# A minibinder against L-carnitine dehydrogenase

The binder covers a stretch of β-sheet on L-carnitine dehydrogenase from Staphylococcaceae, along with neighboring helix and loop residues. This surface mixes nonpolar, polar and charged side chains.

Target sequence: MTQLFTYQVTVKDEWLDHNNHMNDAEYNRVFSNATDAYLAYLGLSETEIERRHYTVFTLENHETYQKEVNKDENLTVTVQLVDHDAKRLHAFMTLYDQAQDVCATYEVMLMGIDTNSGRPAPFPEDIAQNIEQDAELVDKEGLDQPKELGRQIGIKRKK

Starting binder, 93 residues: GVEKAFAYFEETLKKLSPEDRKVLEAYIERTRKLSEKPQQAVQNMVEVLRKNGILKSPEVLLDWLEVFFDHLDAAKGRSDDSNFSFKVRPMNQ

The two are predicted to dock like this:
């Protein structure tokens, strides 16, 4: 690994609502697909998940929507590994349009699972090393933590 | 409202070693003390894990309850229970 992971996608017509904007549900599809691509980048492609009897579950995610996405736009998803341990990944993803404006964000907690036992389990050694290398690239790039990280939904009231 | 999860816990107690039974009993007691939202999340987790064949032995339930309560404890450092979120979702096959 020599550079941070990104995921490229072009908006499909079937993703649009009747206002010609990308439907809210399709943002989650884009981030889910970016998650699959990120796991493959770490060495956990669909084939490797099956071969290793080791998969990944989502435990929690949080999305924000900041800008509408239009027909035929070319989008980029960036992935920042915020934290990890032996069996979990805490990642923050940002969706950019062609103008490089932030359109949406996706914070996710992922858990590795041994599918033979059903138990949460440490990442295989080579995958764990790829995770460490990705974490080092994130640190080297000097990325600030996103302001949306850990954001709560709420109605703020003045007293 | 989470009677199905507690019924499953009681069934699972019968299958565990004395040491593991004590662990599950402690988790049952913690679950009883939860507010509505986290308590429903335990029920939903157990339902998803059972549906997907993940709970292959009684001891696996203990591992997942540990995951849940570790997540709950981390969340309490950031917000109250009304904003709690935990929902296990298998990845695409």
């Amino acid at each position: 690994m020599t550079q941070l992971f990104t995921y490229q996608v072009t908006v499909k017509d079937e993703w649009l609502d009747h206002n010609n904007h990308m439907n809210d549900a399709e943002y989650n599809r884009v981030f889910s697909n970016a998650t699959d691509a990120y796991l493959a980048y770490l060495g956990l492609s669909e084939t490797e998940i099956e071969r290793r009897h080791y998969t990944v579950f989502t435990l929690e995610n949080h999305e924000t929507y900041q800008k509408e996405v239009n027909k035929d736009e070319n989008l980029t998803v960036t992935v920042q590994l915020v934290d990890h341990d032996a069996k979990r990944l805490h990642a923050f993803m940002t969706l950019y349009d062609q103008a490089q404006d932030v359109c949406a964000t996706y914070e996710v907690m992922l858990m590795g699972i041994d599918t033979n036992s059903g138990r949460p389990a440490p990442f295989p050694e080579d995958i764990a090393q790829n995770i460490e290398q990705d974490a080092e690239l994130v640190d080297k790039e000097g990325l600030d933590q996103p302001k949306e990280l850990g954001r709560q939904i709420g109605i703020k009231r003045k007293k | 409202g989470v009677e199905k999860a507690f019924a499953y816990f009681e069934e699972t107690l019968k299958k565990l070693s004395p040491e593991d039974r004590k662990v599950l009993e402690a988790y049952i007691e913690r679950t009883r003390k939860l507010s509505e939202k986290p308590q429903q999340a335990v029920q939903n987790m157990v339902e998803v894990l059972r549906k997907n064949g993940i709970l292959k032995s009684p001891e696996v339930l203990l591992d997942w309850l540990e995951v849940f309560f570790d997540h709950l404890d981390a969340a309490k450092g950031r917000s109250d229970d009304s904003n709690f979120s935990f929902k296990v979702r298998p990845m695409n096959q």

All structures and binding outcomes here are predicted; none is measured. Each trial makes replacements in the best design so far, initially the starting binder.

## Trial 1: L49→F

Binder L49, in helix 3, grazes target F57. Should the binder carry L49→F, its predicted affinity falls sharply. No reliable binding pose emerges, perhaps because the ring is too bulky for this spot.

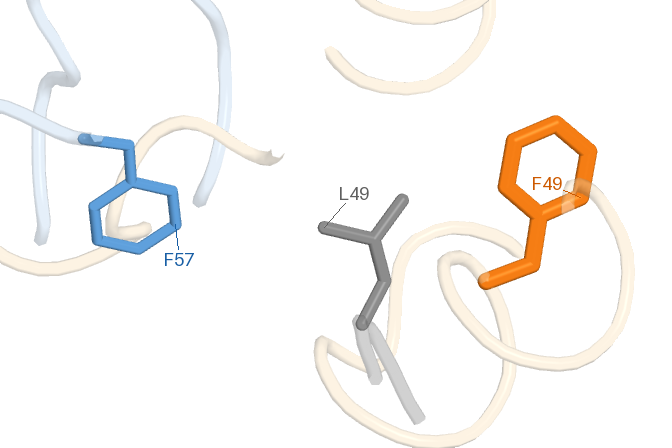
L49→F, overlaid on the earlier pose near target F57, with the old side chain gray, the new one orange and target residues blue. In every panel, a dashed line is a polar contact in that particular model; only those that persist from model to model count as bonds in the text.

## Trial 2: S79→P/R89→Y

Binder loop residue S79 rests against target Q152, while R89 shares a backbone hydrogen bond with target T58. Compared with the best design so far, the variant shows a large loss of predicted affinity. Its placement is uncertain. Proline may restrict the loop, but the pair leaves the cause unresolved.

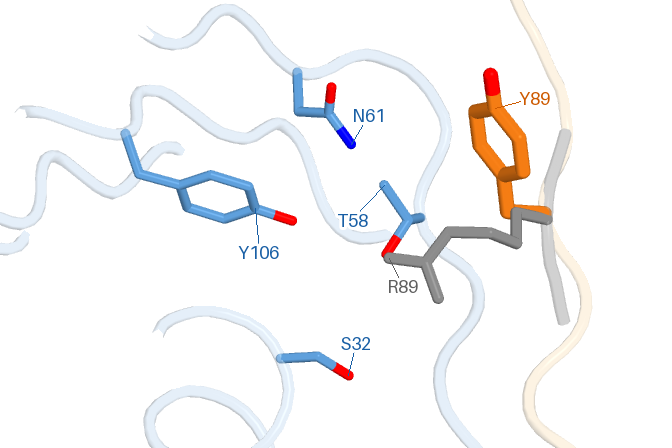
R89→Y with target S32, T58, N61 and Y106.

## Trial 3: R89→M/N92→D

In the binder's tail, R89 pairs with the backbone of target T58, and N92 hydrogen-bonds to target D36. Together the replacements disfavor predicted binding. No dependable pose shows why, though an aspartate near target D36 could be repelled.

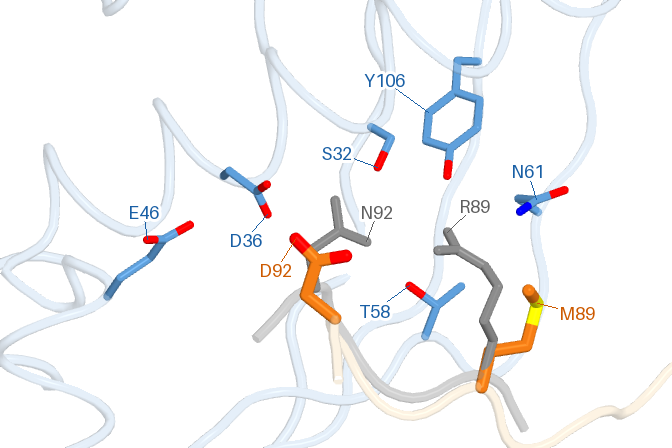
R89→M/N92→D with target S32, D36, E46, T58, N61 and Y106.

## Trial 4: R89→V

Binder R89, the backbone partner of target T58, now changes alone. R89→V makes for a worse predicted binder, with no settled pose. Valine can form the same backbone bond, so the side chain probably matters, perhaps through its reach.

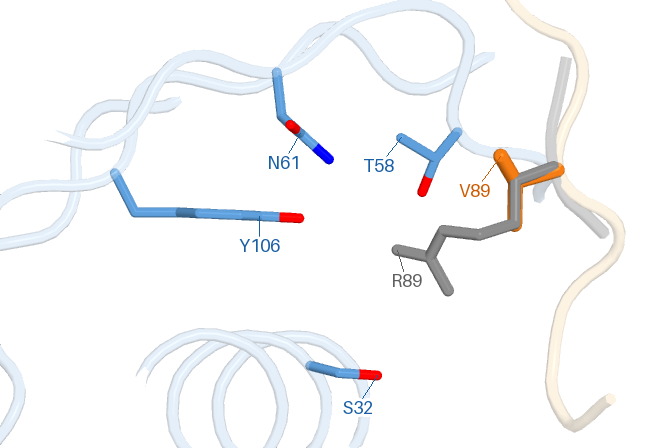
R89→V with target S32, T58, N61 and Y106.

## Trial 5: I54→A/F86→R

In the binder's loops, I54 lies against target F57 and G118, and F86 against target L59. Predicted affinity for the variant goes down steeply. The complex cannot be placed reliably; either replacement may remove useful nonpolar contact.

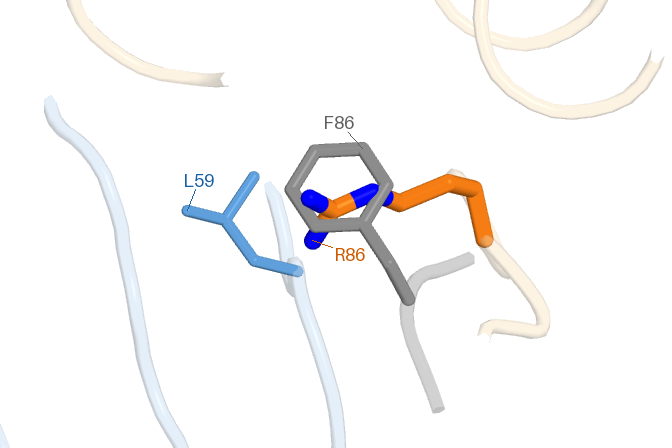
F86→R, overlaid on the earlier pose near target L59.

## Trial 6: P38→H/I54→L

Binder P38, in helix 3, has no steady target contact, whereas I54 touches target F57 and G118. Should the binder carry both replacements, its predicted affinity rises, and the pair is carried forward.

The pose shifts. L54 meets target I113 and G118, while H38 remains unengaged. Binder V48, D63 and W64 gain contact with target F57, P120 and M111, respectively. Binder S79 leaves target Q152, and the tail loses its backbone bonds to target T58 and L59. Leucine's shape may seat the binder better, but removing a helix proline could also contribute.

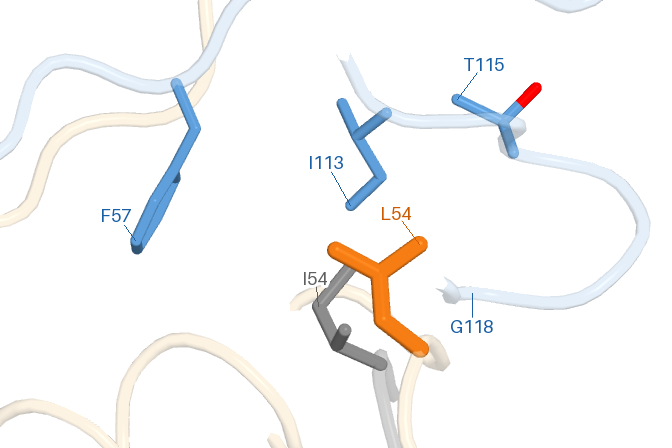
I54→L with target F57, I113, T115 and G118.

## Trial 7: H71→V/N83→H

Binder H71, in helix 4, hydrogen-bonds to target E60 and touches M109; the binder's loop residue N83 skims target E60 and N61. Compared with the best design so far, the variant shows a loss of predicted affinity. V71 contacts target L59 and E60, H83 pairs backbones with target N61, and binder R78 leaves target H62. Losing histidine's hydrogen bond may outweigh the gains.

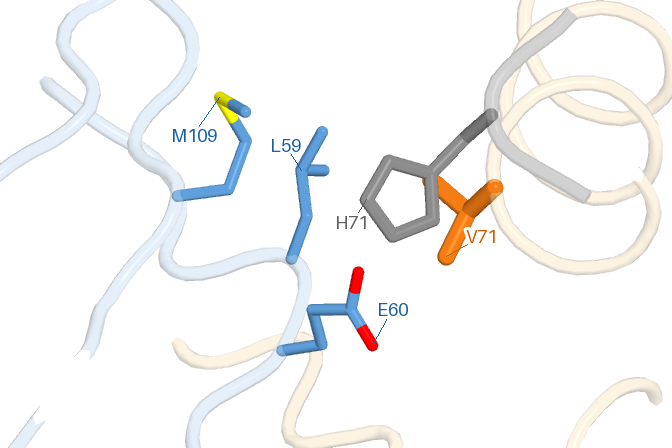
H71→V with target L59, E60 and M109.

## Trial 8: D63→M

Binder D63, in helix 4, forms a salt bridge with target R119 and touches P120 beside it. D63→M has a roughly neutral influence on predicted binding and is not kept. Methionine lies against both residues, and binder V60 gains contact with target G118, so packing plausibly offsets the lost charge pair.

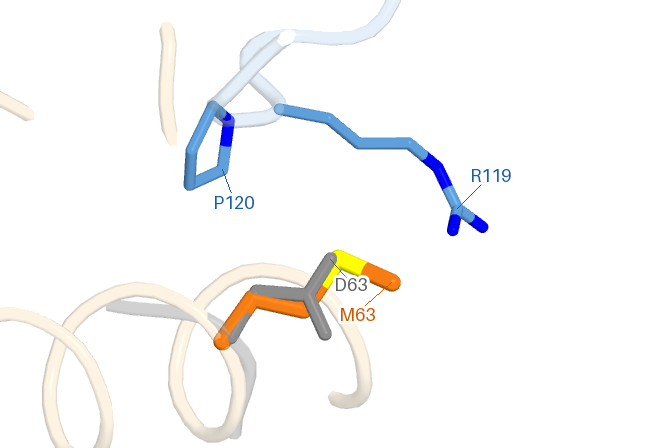
D63→M with target R119 and P120.

## Trial 9: R89→Y

In the current pose, binder R89 touches target T35, L39 and V56, hydrogen-bonds to S32 and T58, and forms a salt bridge with D36. R89→Y makes for a better predicted binder and is kept.

Tyrosine gives up those polar links but retains backbone bonds to target T55 and V56, and lies against T35, D36, L39 and V56. Its broad ring probably suits this partly nonpolar site between helix and strand. The loss in trial 2 may therefore reflect S79→P or the earlier pose.

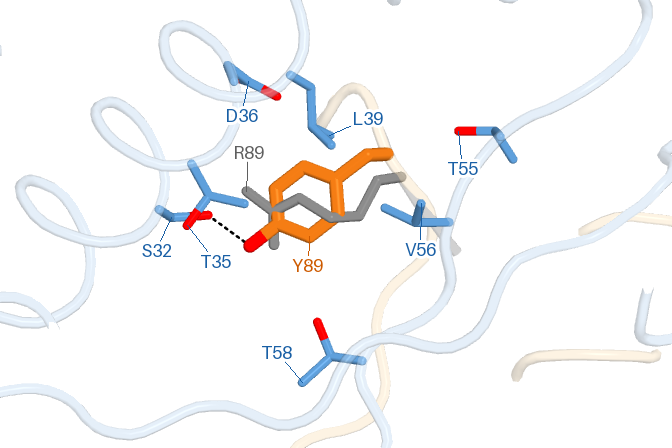
R89→Y with target S32, T35, D36, L39, T55, V56 and T58.

## Trial 10: W64→L/R78→D

Binder W64, in helix 4, spans target F57, M111, I113 and P120 and hydrogen-bonds to the G118 backbone. Binder loop residue R78 touches target H62 and G150, bonds to the R151 backbone and pairs with acidic E107. Predicted affinity for the variant goes down. Neither new residue holds a steady contact, and binder V60 leaves target R119. Both the lost ring and the reversed charge are plausible causes.

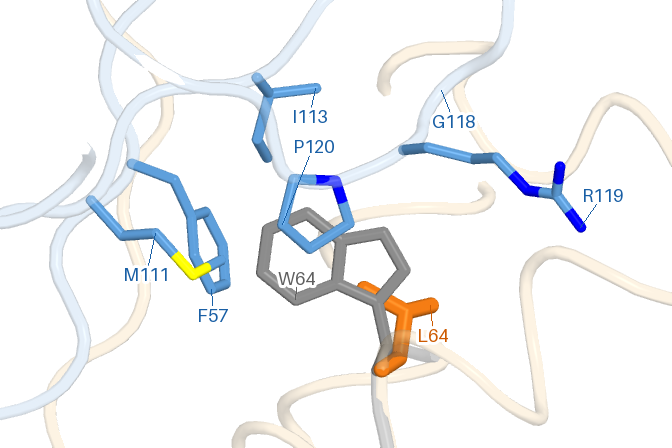
W64→L with target F57, M111, I113, G118, R119 and P120.

## Trial 11: N52→Y/Y89→H

Binder N52, in helix 3, makes no lasting contact, while Y89 nestles against target T35, D36, L39 and V56. Should the binder carry this pair, its predicted affinity falls sharply. Y52 finds no partner, H89 only brushes target F57 and T58, and binder M45 and L49 leave target F57. The smaller, more polar ring may fail to anchor the tail, although Y52 could act indirectly.

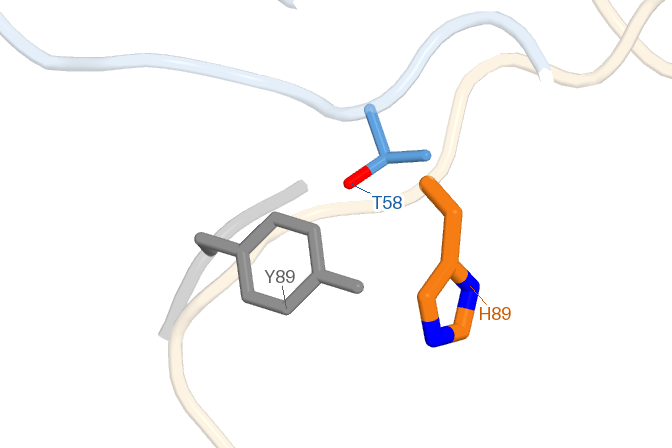
Y89→H near target T58, with the old binder overlaid on the new pose.

## Trial 12: K56→N/G77→Y

In the binder's loops, K56 lies along target N116 and S117, and G77 scarcely reaches target Q152. Compared with the best design so far, the variant shows a large loss of predicted affinity. No trustworthy pose results. Asparagine may lack lysine's reach, or the loop may need glycine's flexibility.

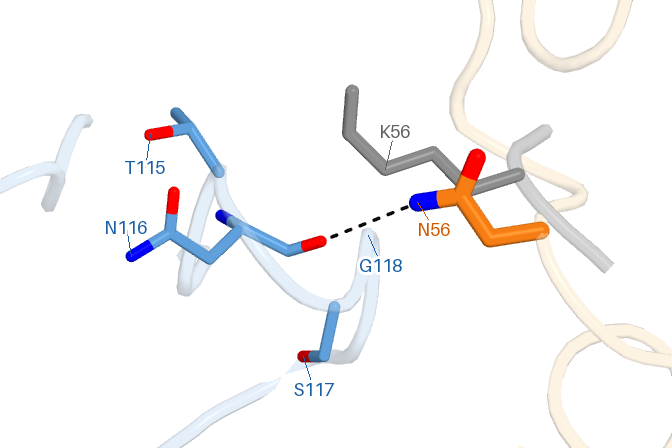
K56→N with target T115, N116, S117 and G118.

## Trial 13: N83→Q/P90→G

In the binder's tail, N83 grazes target N61, and P90 rests against target E46 and I49. The replacements favor predicted binding, and both are carried forward. Q83 makes a backbone hydrogen bond with target N61, while G90 keeps only faint contact with proline's partners. A more flexible tail may settle better along the strand, but neither replacement is tested alone, and the same backbone bond accompanies a loss in trial 7.

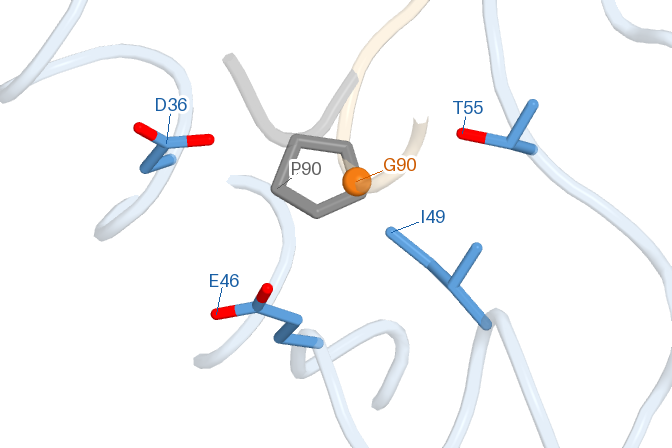
P90→G with target D36, E46, I49 and T55.

## Trial 14: L49→H/K56→I

Binder L49 now sits against target F57, and K56 against target N116 and S117. The pair makes for a far worse predicted binder, whose position is unresolved. Histidine may suit the nonpolar contact poorly, and branched isoleucine may fit badly beside the polar loop.

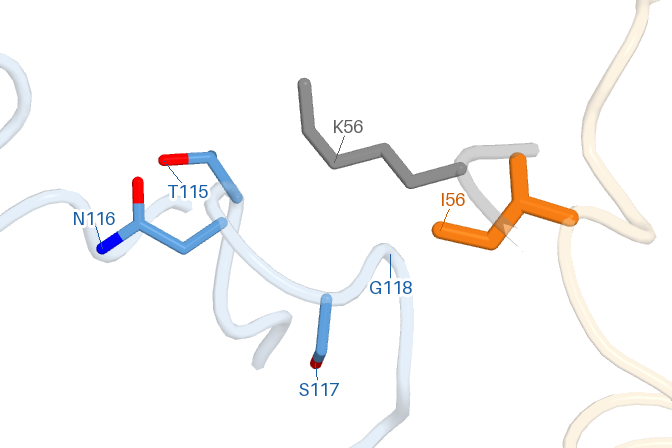
K56→I with target T115, N116, S117 and G118.

## Trial 15: L54→Q

Binder L54 contacts target I113, T115 and G118. Predicted affinity for the L54→Q variant goes down steeply, and no convincing pose remains. Glutamine is similar in size but polar, which suggests that this position depends on hydrophobic packing.

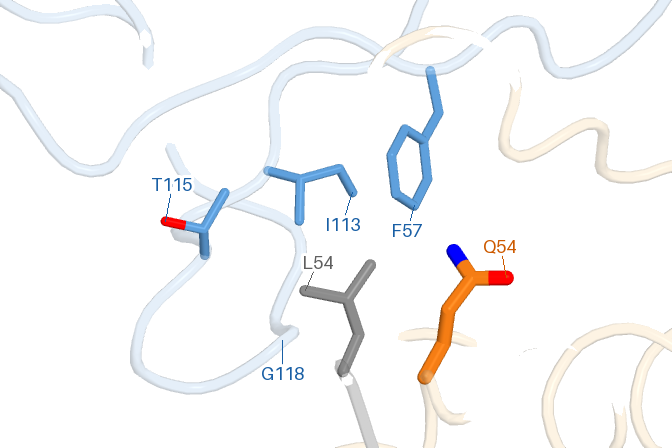
L54→Q with target F57, I113, T115 and G118.

## Trial 16: M45→W/W64→V

Binder M45, in helix 3, touches target F57, while W64 covers the target patch around F57, M111 and P120. Should the binder carry both replacements, its predicted affinity drops greatly. W45 reaches target F57 and L59, but V64 holds no steady contact, and binder L54 and F86 lose target I113 and F57, respectively. New polar bonds from the tail apparently cannot make up for the disrupted packing.

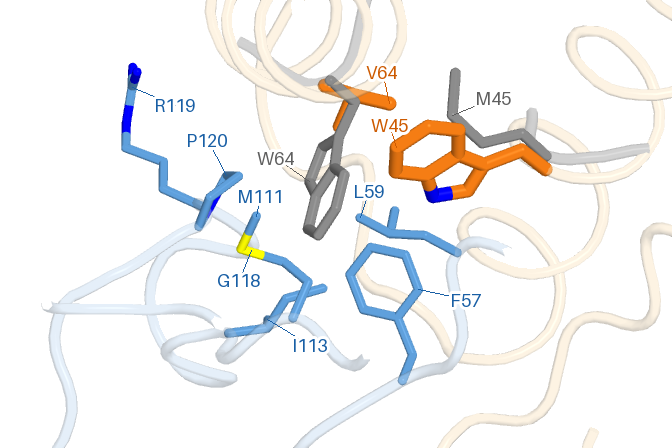
M45→W/W64→V with target F57, L59, M111, I113, G118, R119 and P120.

## Trial 17: K56→T/F86→M

Binder K56 touches target N116 and S117, and F86 touches target F57. Compared with the best design so far, the variant shows a large loss of predicted affinity. T56 hydrogen-bonds to the backbone of target S117 and M86 still meets target F57, so local contacts explain little. The cost may lie elsewhere: binder M45, L54 and D63 lose target F57, I113 and P120, respectively.

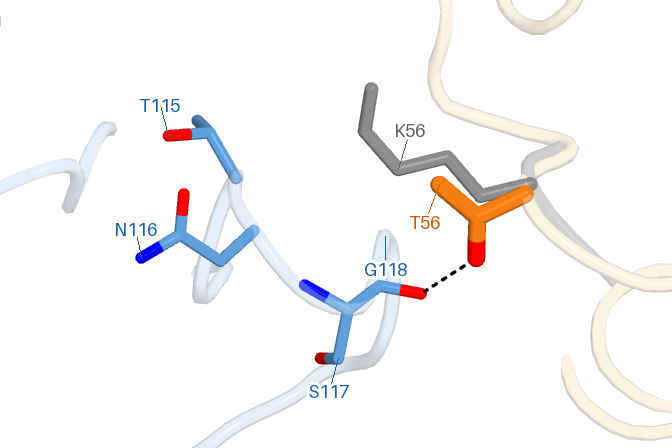
K56→T with target T115, N116, S117 and G118.

## What the target wants

The best design overall carries P38→H/I54→L/N83→Q/R89→Y/P90→G. It has a confidently modelled interface and is predicted to bind far better than the starting binder.

Final sequence: GVEKAFAYFEETLKKLSPEDRKVLEAYIERTRKLSEKHQQAVQNMVEVLRKNGLLKSPEVLLDWLEVFFDHLDAAKGRSDDSQFSFKVYGMNQ

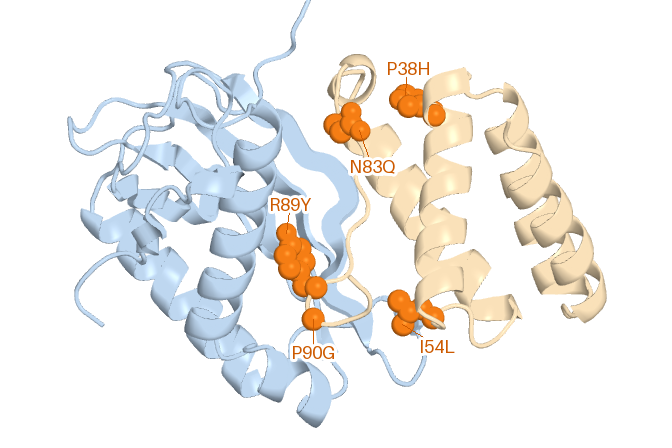
The final complex, with the target pale blue, the binder pale orange and the replaced side chains as orange spheres.

The predictions favor a hydrophobic cover over target F57, M111, I113 and P120. Binder W64 lies at its center, L54 meets target I113, and binder M45, V48, L49, F86 and V88 surround target F57. They also favor a tail that pairs backbones with the target strand at V56, T58 and N61, with tyrosine at binder position 89 and, as a pair, Q83 and G90.

At the rim, the favored design keeps binder K56 beside target N116 and S117, H71 bonded to target E60, and R78 paired with target E107, although these positions are only tested in pairs. Binder position 63 accepts aspartate or methionine.

The predictions argue against a polar residue at binder position 54, a ring at 49 and valine at 89. Paired replacements also caution against shrinking W64, shortening K56 or replacing F86. Added hydrogen bonds are not expected to help when they come at the cost of the central packing.